The target is an MPN domain-containing protein from Alphaproteobacteria.

Target sequence: MRSPALRQVVPNADPREAHVAAMIDHLRRHLIAAQDRDERFHAIFLDRRNAYLGDAGFGTGCGPSLSLRMRELFARALELGTAGIVVAHNHPSGHCRPSQIDIAATRRLQAVGAALDIELLDHLVITREAVFSMRAGGLL

Starting nanobody sequence: QLQLVESGGGLVQAGGSMRLSCAASGSTGPFFSGWHRQAPGKQRELVAAIFADSTTYDDSVKGRFTISRDNTKNTVYLQMNSLKVEDTAVYYCARIEDIFGDDVYWGQGTQVTVSS

Predicted complex (target, then binder):
Amino acid sequence: MRSPALRQVVPNADPREAHVAAMIDHLRRHLIAAQDRDERFHAIFLDRRNAYLGDAGFGTGCGPSLSLRMRELFARALELGTAGIVVAHNHPSGHCRPSQIDIAATRRLQAVGAALDIELLDHLVITREAVFSMRAGGLL
Amino acid sequence: QLQLVESGGGLVQAGGSMRLSCAASGSTGPFFSGWHRQAPGKQRELVAAIFADSTTYDDSVKGRFTISRDNTKNTVYLQMNSLKVEDTAVYYCARIEDIFGDDVYWGQGTQVTVSS
């Protein structure tokens, strides 16, 4: 069980903690819908200084194949002049631990990105109540 | 290099409205912008935040305050309605441009005073 970010009130209202919470809430809003059982993917596109260029959603788990989703993602990344990406997807089960399929897909995404000089900075698995960072978990 | 200038504060009667502005000079578009406030004798607290097109609010201001952004003017606004005496504070805008939050940029603050 995990506490909500807002339950842990920062005494001096640190903007860095607010920034992370706002980013996670933004991603969760795009990835999670009531009664939805589909996996969704979302990407945040960043420039060389890790500043925000844009973000977009891509396909569902029962939608286009992985190759088509990566093609769309990198097409958008190239249009924006992207140097780094953060990707996120949801687990309808509510368990934020990545599967072996997730790990393999992440490494493929990283390899394709590297060939285009686009760094995969993190892959987040997001549920209604929790987040797993593949970078913090040592999988990147 | 990045400078934030707040404006719009002042004296207002309880029940009234006021809009604060935070204009940024230079640099790229904002990743995170927020409004904080510090009432006399209290610690600074988050009031409202905006990230991309998503907004969040402290429970004490929900339904009364609205944060918004105009990217063409590189300006963030706080619309404050139904003001109460307890909203009296110095209001500061904050901005973080990079995803890792290495540096926070603050404005100088603008006083908002709500009289009964």

Every structure and binding outcome here is a computer prediction, not a measurement.

The first round makes the swaps T28V+F31S in the binder's CDR1, where neither Thr28 nor Phe31 holds a steady target contact. Would this be predicted to mature affinity? No, computed affinity stays about flat. Ser31 hydrogen-bonds to the backbone of target Tyr52, with no evident benefit, and Val28 finds no partner. The starting design remains the parent, the best design so far, on which each round builds.

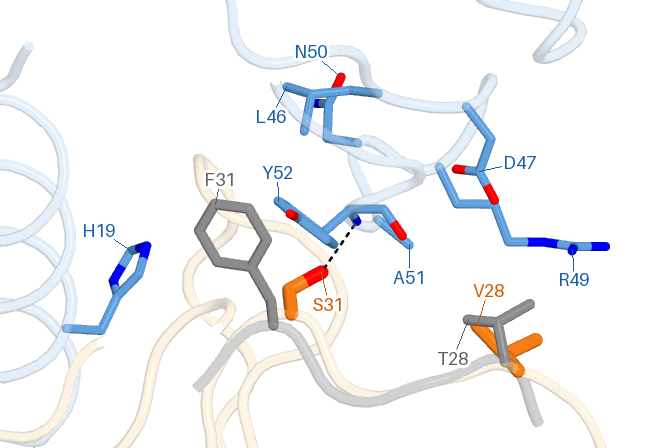
T28V+F31S, with old side chains in gray, new ones in orange and target residues, including Asn50, Ala51 and Tyr52, in blue. The close-ups each come from a single predicted structure, whose polar contacts are dashed; the description keeps to bonds found in a majority of the models.

F51Y+I99L changes CDR2's Phe51, which lies against target Ala22, Met23 and His26, and CDR3's Ile99, whose side chain meets target Met23 and Leu46. Does the variant retain, exceed or fall short of the parent's predicted binding? It falls short. Tyr51 adds target His19 and Leu99 adds target Val86, but position 99 loses its backbone hydrogen bond to His19. That loss may be responsible, as may the cost of burying a hydroxyl.

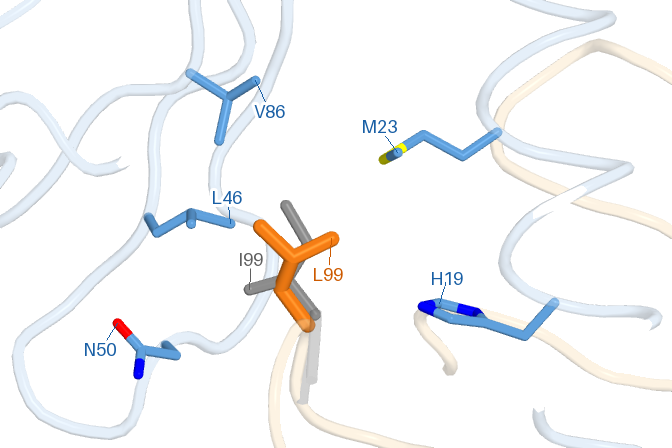
I99L among target His19, Met23, Leu46, Asn50 and Val86.

F51R+I99F replaces the same binder residues, both touching target Met23. Does it weaken the modelled interaction? Yes, severely. The binder can no longer be placed reliably, so there are no contacts to interpret. A long, positively charged arginine may suit this partly nonpolar site poorly, but the round does not separate the swaps.

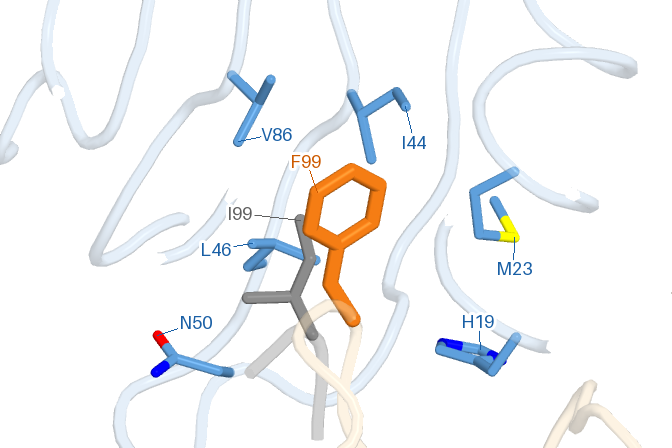
I99F with target Met23, Ile44, Leu46 and Val86.

F32Y+A52V alters binder Phe32, which rests on Ala18, His19 and Ala22 of a target helix, and binder Ala52, which meets target His26 and Tyr52. Would this count as affinity maturation? Yes, predicted affinity improves, and the variant becomes the parent. Both new residues keep those partners, while binder Phe31 settles against target Ile44, Leu46 and Ala51. The slightly larger side chains may seat the loops better, though neither can take sole credit.

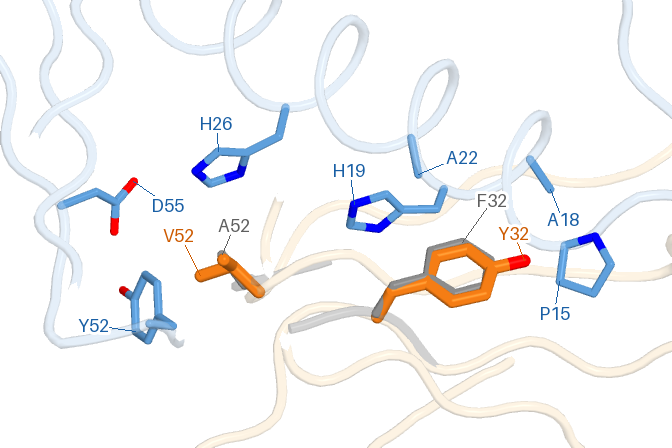
F32Y+A52V with target Ala18, His19, Ala22, His26 and Tyr52.

F51Y+S54D changes binder Phe51, on that helix, and binder Ser54, hydrogen-bonded to target His26 and Arg29. Is the parent's predicted binding matched, exceeded or missed? The variant falls short. Tyr51 keeps the same neighbours and Asp54 forms a salt bridge with Arg29, but binder Tyr32 loses target Ala22. An exposed charge pair competes with water and may not repay a disturbed fit along the helix.

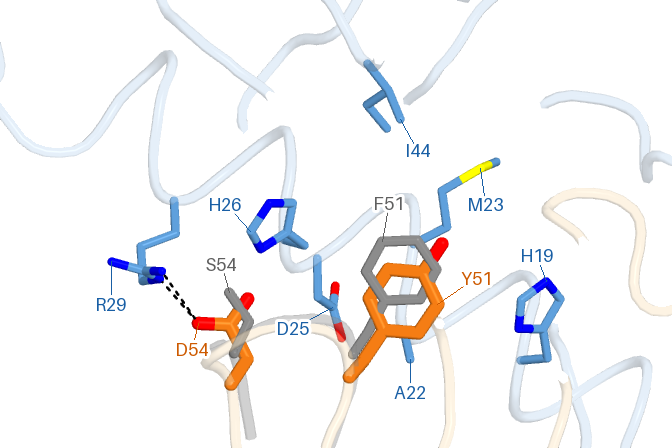
F51Y+S54D with target His19, Ala22, Met23, His26 and Arg29.

Y32Q+T55W replaces binder Tyr32, lying across target Ala18, His19 and Ala22, and binder Thr55, which grazes target Arg29. Is the interaction expected to weaken? Yes, greatly. Gln32 only brushes His19 and Ala22, Trp55 has no lasting contact, and binder His36 loses target Pro15. The likely cause is that a flexible amide cannot replace the ring's broad face.

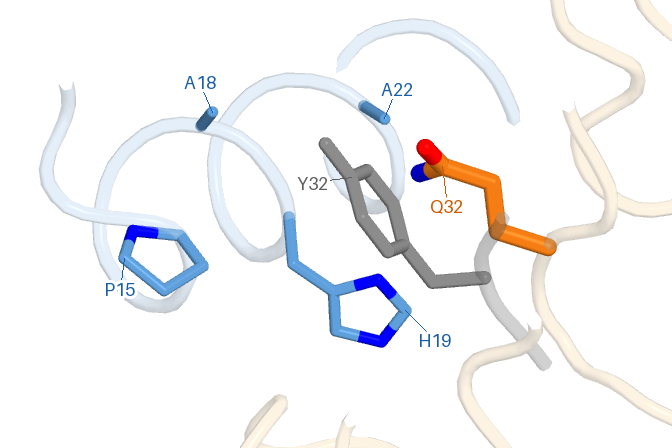
Y32Q beside target Pro15, Ala18, His19 and Ala22.

I96L+G101D falls in CDR3, where Ile96 sits against target Pro15 and His19, and Gly101 skims target Arg16 and His19. Would this mature affinity in the model? No, it erodes it. Leu96 keeps the same partners, but Asp101 makes no steady contact, despite the positive Arg16 nearby. The loop may need glycine's flexibility, isoleucine's branching or both.

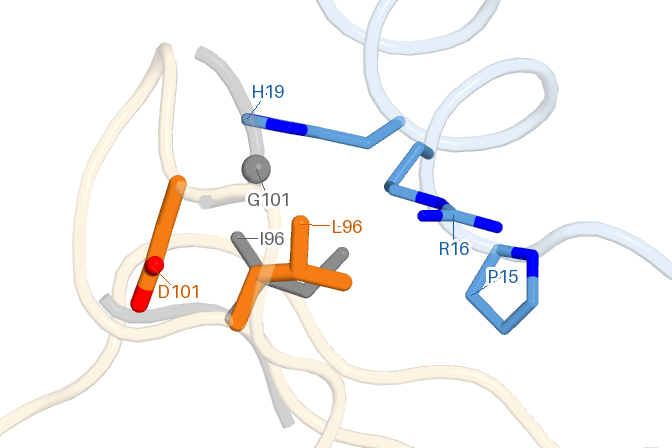
I96L+G101D with target Pro15, Arg16 and His19.

T28S+D103E exchanges binder Thr28 and Asp103, neither in regular contact with the target. Does predicted binding hold, rise or fall? It roughly holds, and the parent stays. Ser28 remains free and Glu103 only just reaches target Arg16, so these conservative swaps are probably too peripheral to matter.

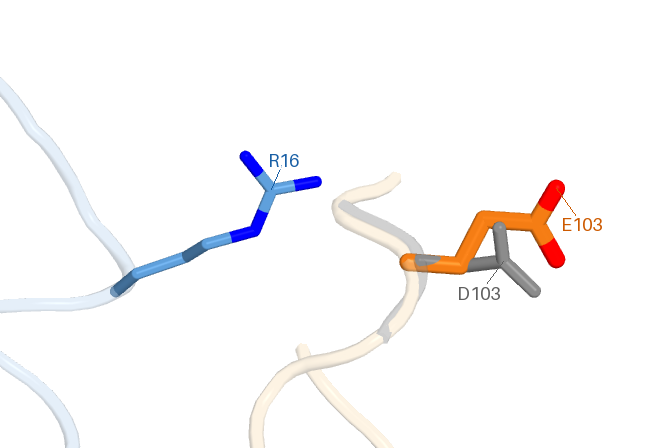
D103E near target Arg16.

P30K+I99F replaces binder Pro30, which has no steady partner, and binder Ile99, which touches target Met23 and Leu46 and bonds through its backbone to target His19 and Asn50. Does this weaken the predicted interaction? No, it tightens, and both swaps pass into the parent. Lys30 lies against target Tyr52, while Phe99 keeps the old contacts and adds target Val86. Either added contact could help. Since Phe99 is accommodated here, Arg51 looks the likelier problem in F51R+I99F.

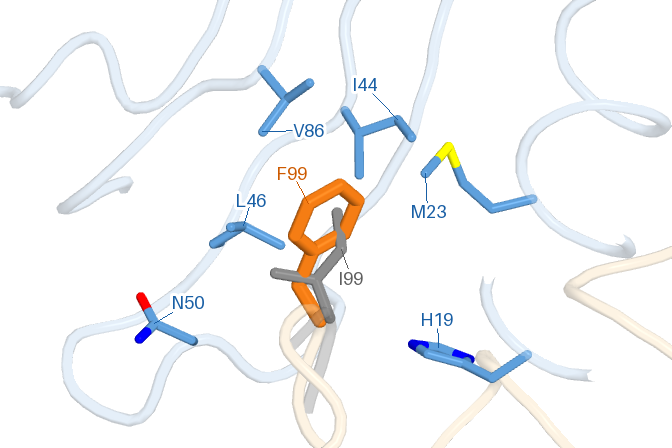
I99F with target His19, Met23, Leu46, Asn50 and Val86.

Y32N+F51M exchanges two binder rings: Tyr32, on target Ala18 and His19, and Phe51, on target His19, Ala22, Met23 and His26. Would this be an affinity-maturing change? No, computed affinity drops sharply. Asn32 hydrogen-bonds to His19 but gives up Ala18, and Met51 keeps only Ala22 and Met23. CDR3 also loses contacts with target Pro15 and Arg16. The new bond apparently cannot make up for the lost packing.

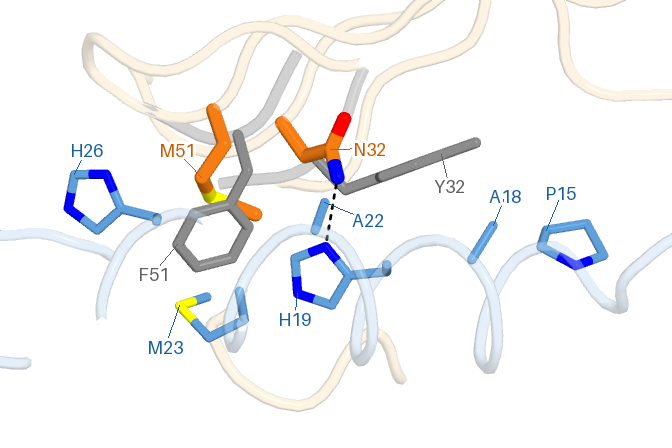
Y32N+F51M with target Ala18, His19, Ala22, Met23 and His26.

I96L+F100T alters binder Ile96, beside target Pro15 and His19, and binder Phe100, which covers target Asn50 and Leu121. Does the variant retain, exceed or fall short of the parent's modelled binding? It falls far short. Leu96 adds target Arg16, but binder Gly101 loses its backbone bond to that residue, and Thr100 misses Leu121. Both swaps may contribute, since a ring is gone and Leu96 also appears in an earlier setback.

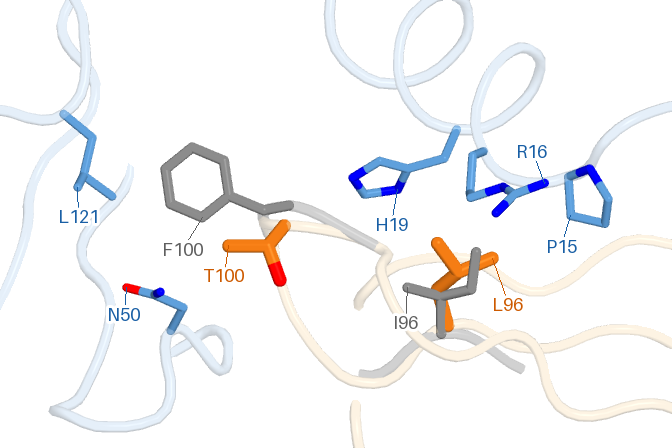
I96L+F100T with target Pro15, Arg16, His19, Asn50 and Leu121.

T55D+D102N changes binder Thr55 and Asp102, whose backbones hydrogen-bond to target Arg29 and Arg16 respectively. Does the computed interaction weaken? No, it is essentially unaffected, and the parent is kept. Asp55 has only a glancing contact with Arg29, and Asn102 has no steady partner, suggesting that those bonds contribute little.

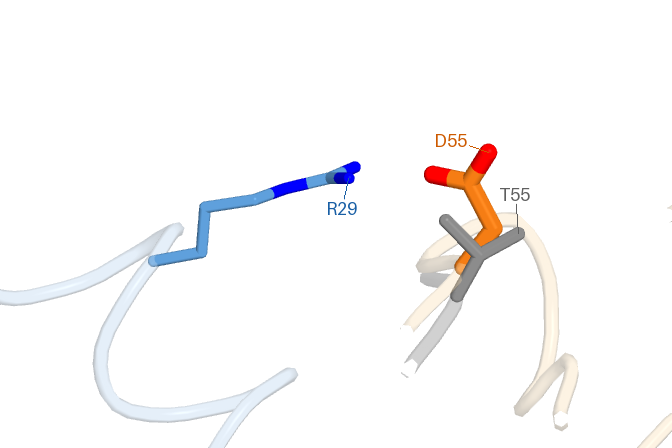
T55D near target Arg29.

K30R+Y32R puts arginines in place of binder Lys30, against target Tyr52, and binder Tyr32, against target Ala18 and His19. Is affinity predicted to mature? No, it erodes badly, and no dependable binding arrangement emerges. Lysine to arginine is a mild change, so losing the ring at position 32 is the stronger suspect, though no contacts are available to confirm it.

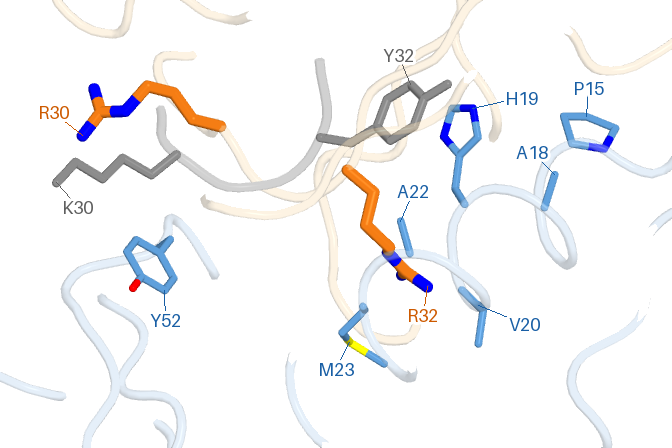
K30R+Y32R with target Ala18, His19, Ala22 and Tyr52.

F31W+F51Y enlarges binder Phe31, nestled among target His19, Ile44, Leu46, Ala51 and Tyr52, and binder Phe51, on the target helix. Does predicted binding match, surpass or trail the parent's? It trails. Trp31 hydrogen-bonds to His19 but loses Leu46 and Ala51, and binder Phe99 loses its backbone bond to His19. Tryptophan may be too bulky here. Tyr51 keeps its partners but may share the blame, as every variant carrying it has lost ground.

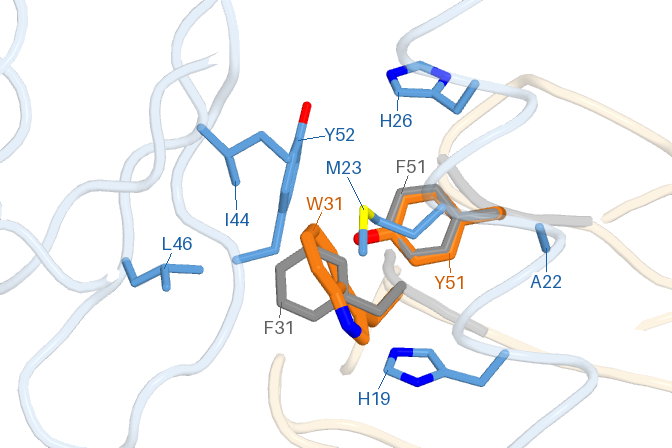
F31W+F51Y with target His19, Met23, His26, Ile44, Leu46 and Tyr52.

Y32E+G101A replaces binder Tyr32, on target Ala18 and His19, and binder Gly101, whose backbone bonds to target Arg16. Does it weaken the modelled interaction? Yes, by a wide margin. Glu32 hydrogen-bonds to His19 but leaves Ala18, Ala101 touches Arg16 without the bond, and binder Phe31 slips off target His19 and Ile44. The ring at position 32 may also help position its neighbour, although losing glycine could add to the cost.

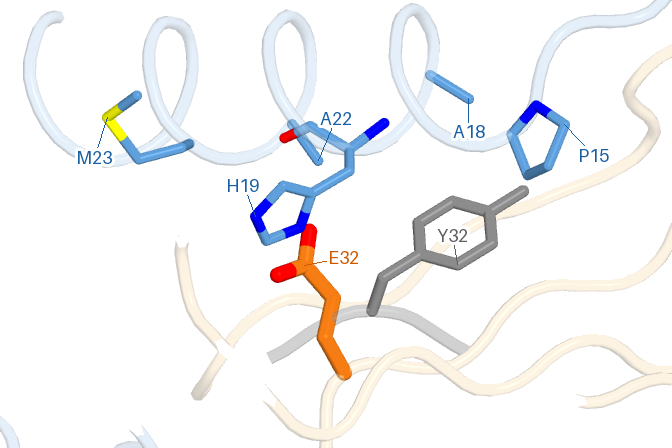
Y32E beside target Pro15, Ala18, His19, Ala22 and Met23.

S54Y+F99I changes binder Ser54, next to target His26 and Arg29, and returns binder Phe99, against target Met23, Leu46 and Val86, to isoleucine. Would this mature predicted affinity? No, it stays about level, and the parent stands. Tyr54 spreads along the helix and hydrogen-bonds to target Asp25. Ile99 keeps the backbone bonds and nonpolar partners and adds target Ile44. Either hydrophobic residue may serve at position 99, or the swaps may offset each other.

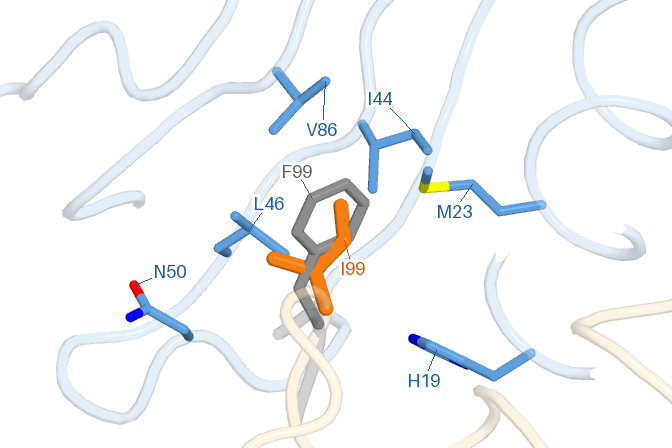
F99I among target Met23, Ile44, Leu46 and Val86.

F99S+D103S puts serines in place of binder Phe99, in that nonpolar patch, and binder Asp103, which lacks a steady contact. Is the parent's computed binding retained, exceeded or reduced? It is greatly reduced. Ser99 keeps the backbone bonds to target His19 and Asn50 but loses target Met23 and Val86, while Ser103 stays free. Backbone bonding seems insufficient without a side chain that fills the patch.

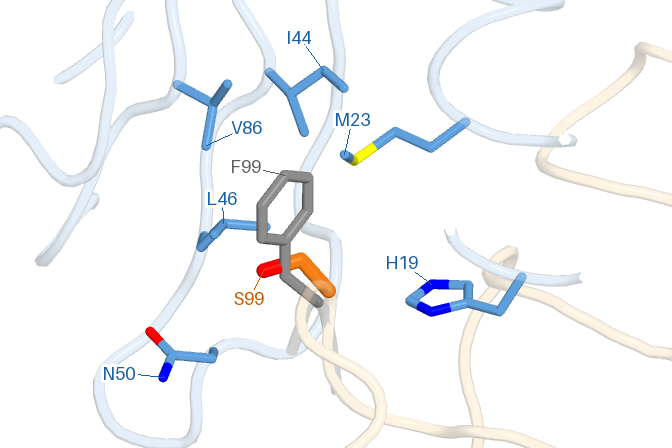
F99S with target His19, Met23, Leu46, Asn50 and Val86.

F51D+T56S replaces binder Phe51, against target His19, Ala22, Met23 and His26, and binder Thr56, in faint contact with target Asp25 and Arg29. Does this weaken the predicted interaction? No, it tightens, and both swaps are kept. Asp51 hydrogen-bonds to His19 and still meets Ala22 and Met23, while Ser56 has no steady partner. Binder Phe31 and Val52 close in on Met23, and the backbone bond to Arg29 passes from binder Thr55 to Asp53. A short polar residue may satisfy the histidine while making room for its neighbours, though Asp51 is not tested alone.

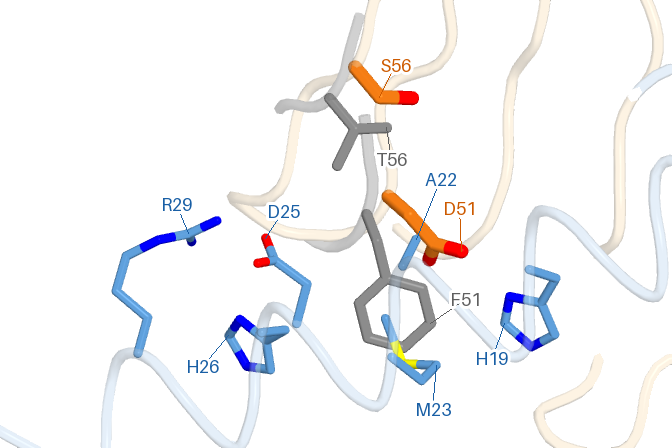
F51D+T56S with target His19, Ala22, Met23, Asp25, His26 and Arg29.

The best design overall carries P30K+F32Y+F51D+A52V+T56S+I99F and is predicted to bind far better than the starting nanobody.

Final sequence: QLQLVESGGGLVQAGGSMRLSCAASGSTGKFYSGWHRQAPGKQRELVAAIDVDSTSYDDSVKGRFTISRDNTKNTVYLQMNSLKVEDTAVYYCARIEDFFGDDVYWGQGTQVTVSS

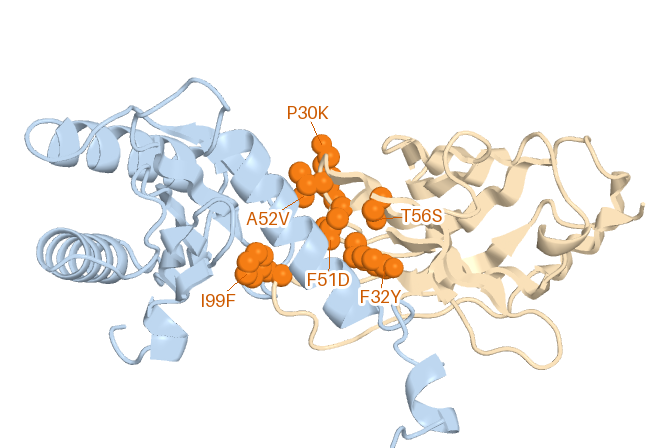
The final complex, with the target in pale blue, the binder in pale orange and side chains that differ from the start as orange spheres.

The predictions favor a binder that surrounds the target helix at His19 and Met23 and covers the nearby nonpolar patch of Ile44, Leu46 and Val86. On the binder, that means phenylalanine at 31, an aromatic ring at 32, and a large hydrophobic residue such as phenylalanine or isoleucine at 99, with its backbone bonded to target His19 and Asn50. They also favor a short hydrogen-bonding aspartate at binder position 51, with Val52 and Lys30 resting on the target's Tyr52. Binder Ile96, Phe100 and Gly101 appear worth preserving, whereas positions 28, 102 and 103 tolerate conservative swaps.

Because the swaps come in pairs, these preferences are inferences. The predictions argue against nonaromatic polar or charged residues at binder position 32, tyrosine or arginine at 51, tryptophan at 31, and small polar residues at 99 or 100. A new hydrogen bond or salt bridge is not enough by itself: the favored designs also keep the target's nonpolar surface covered.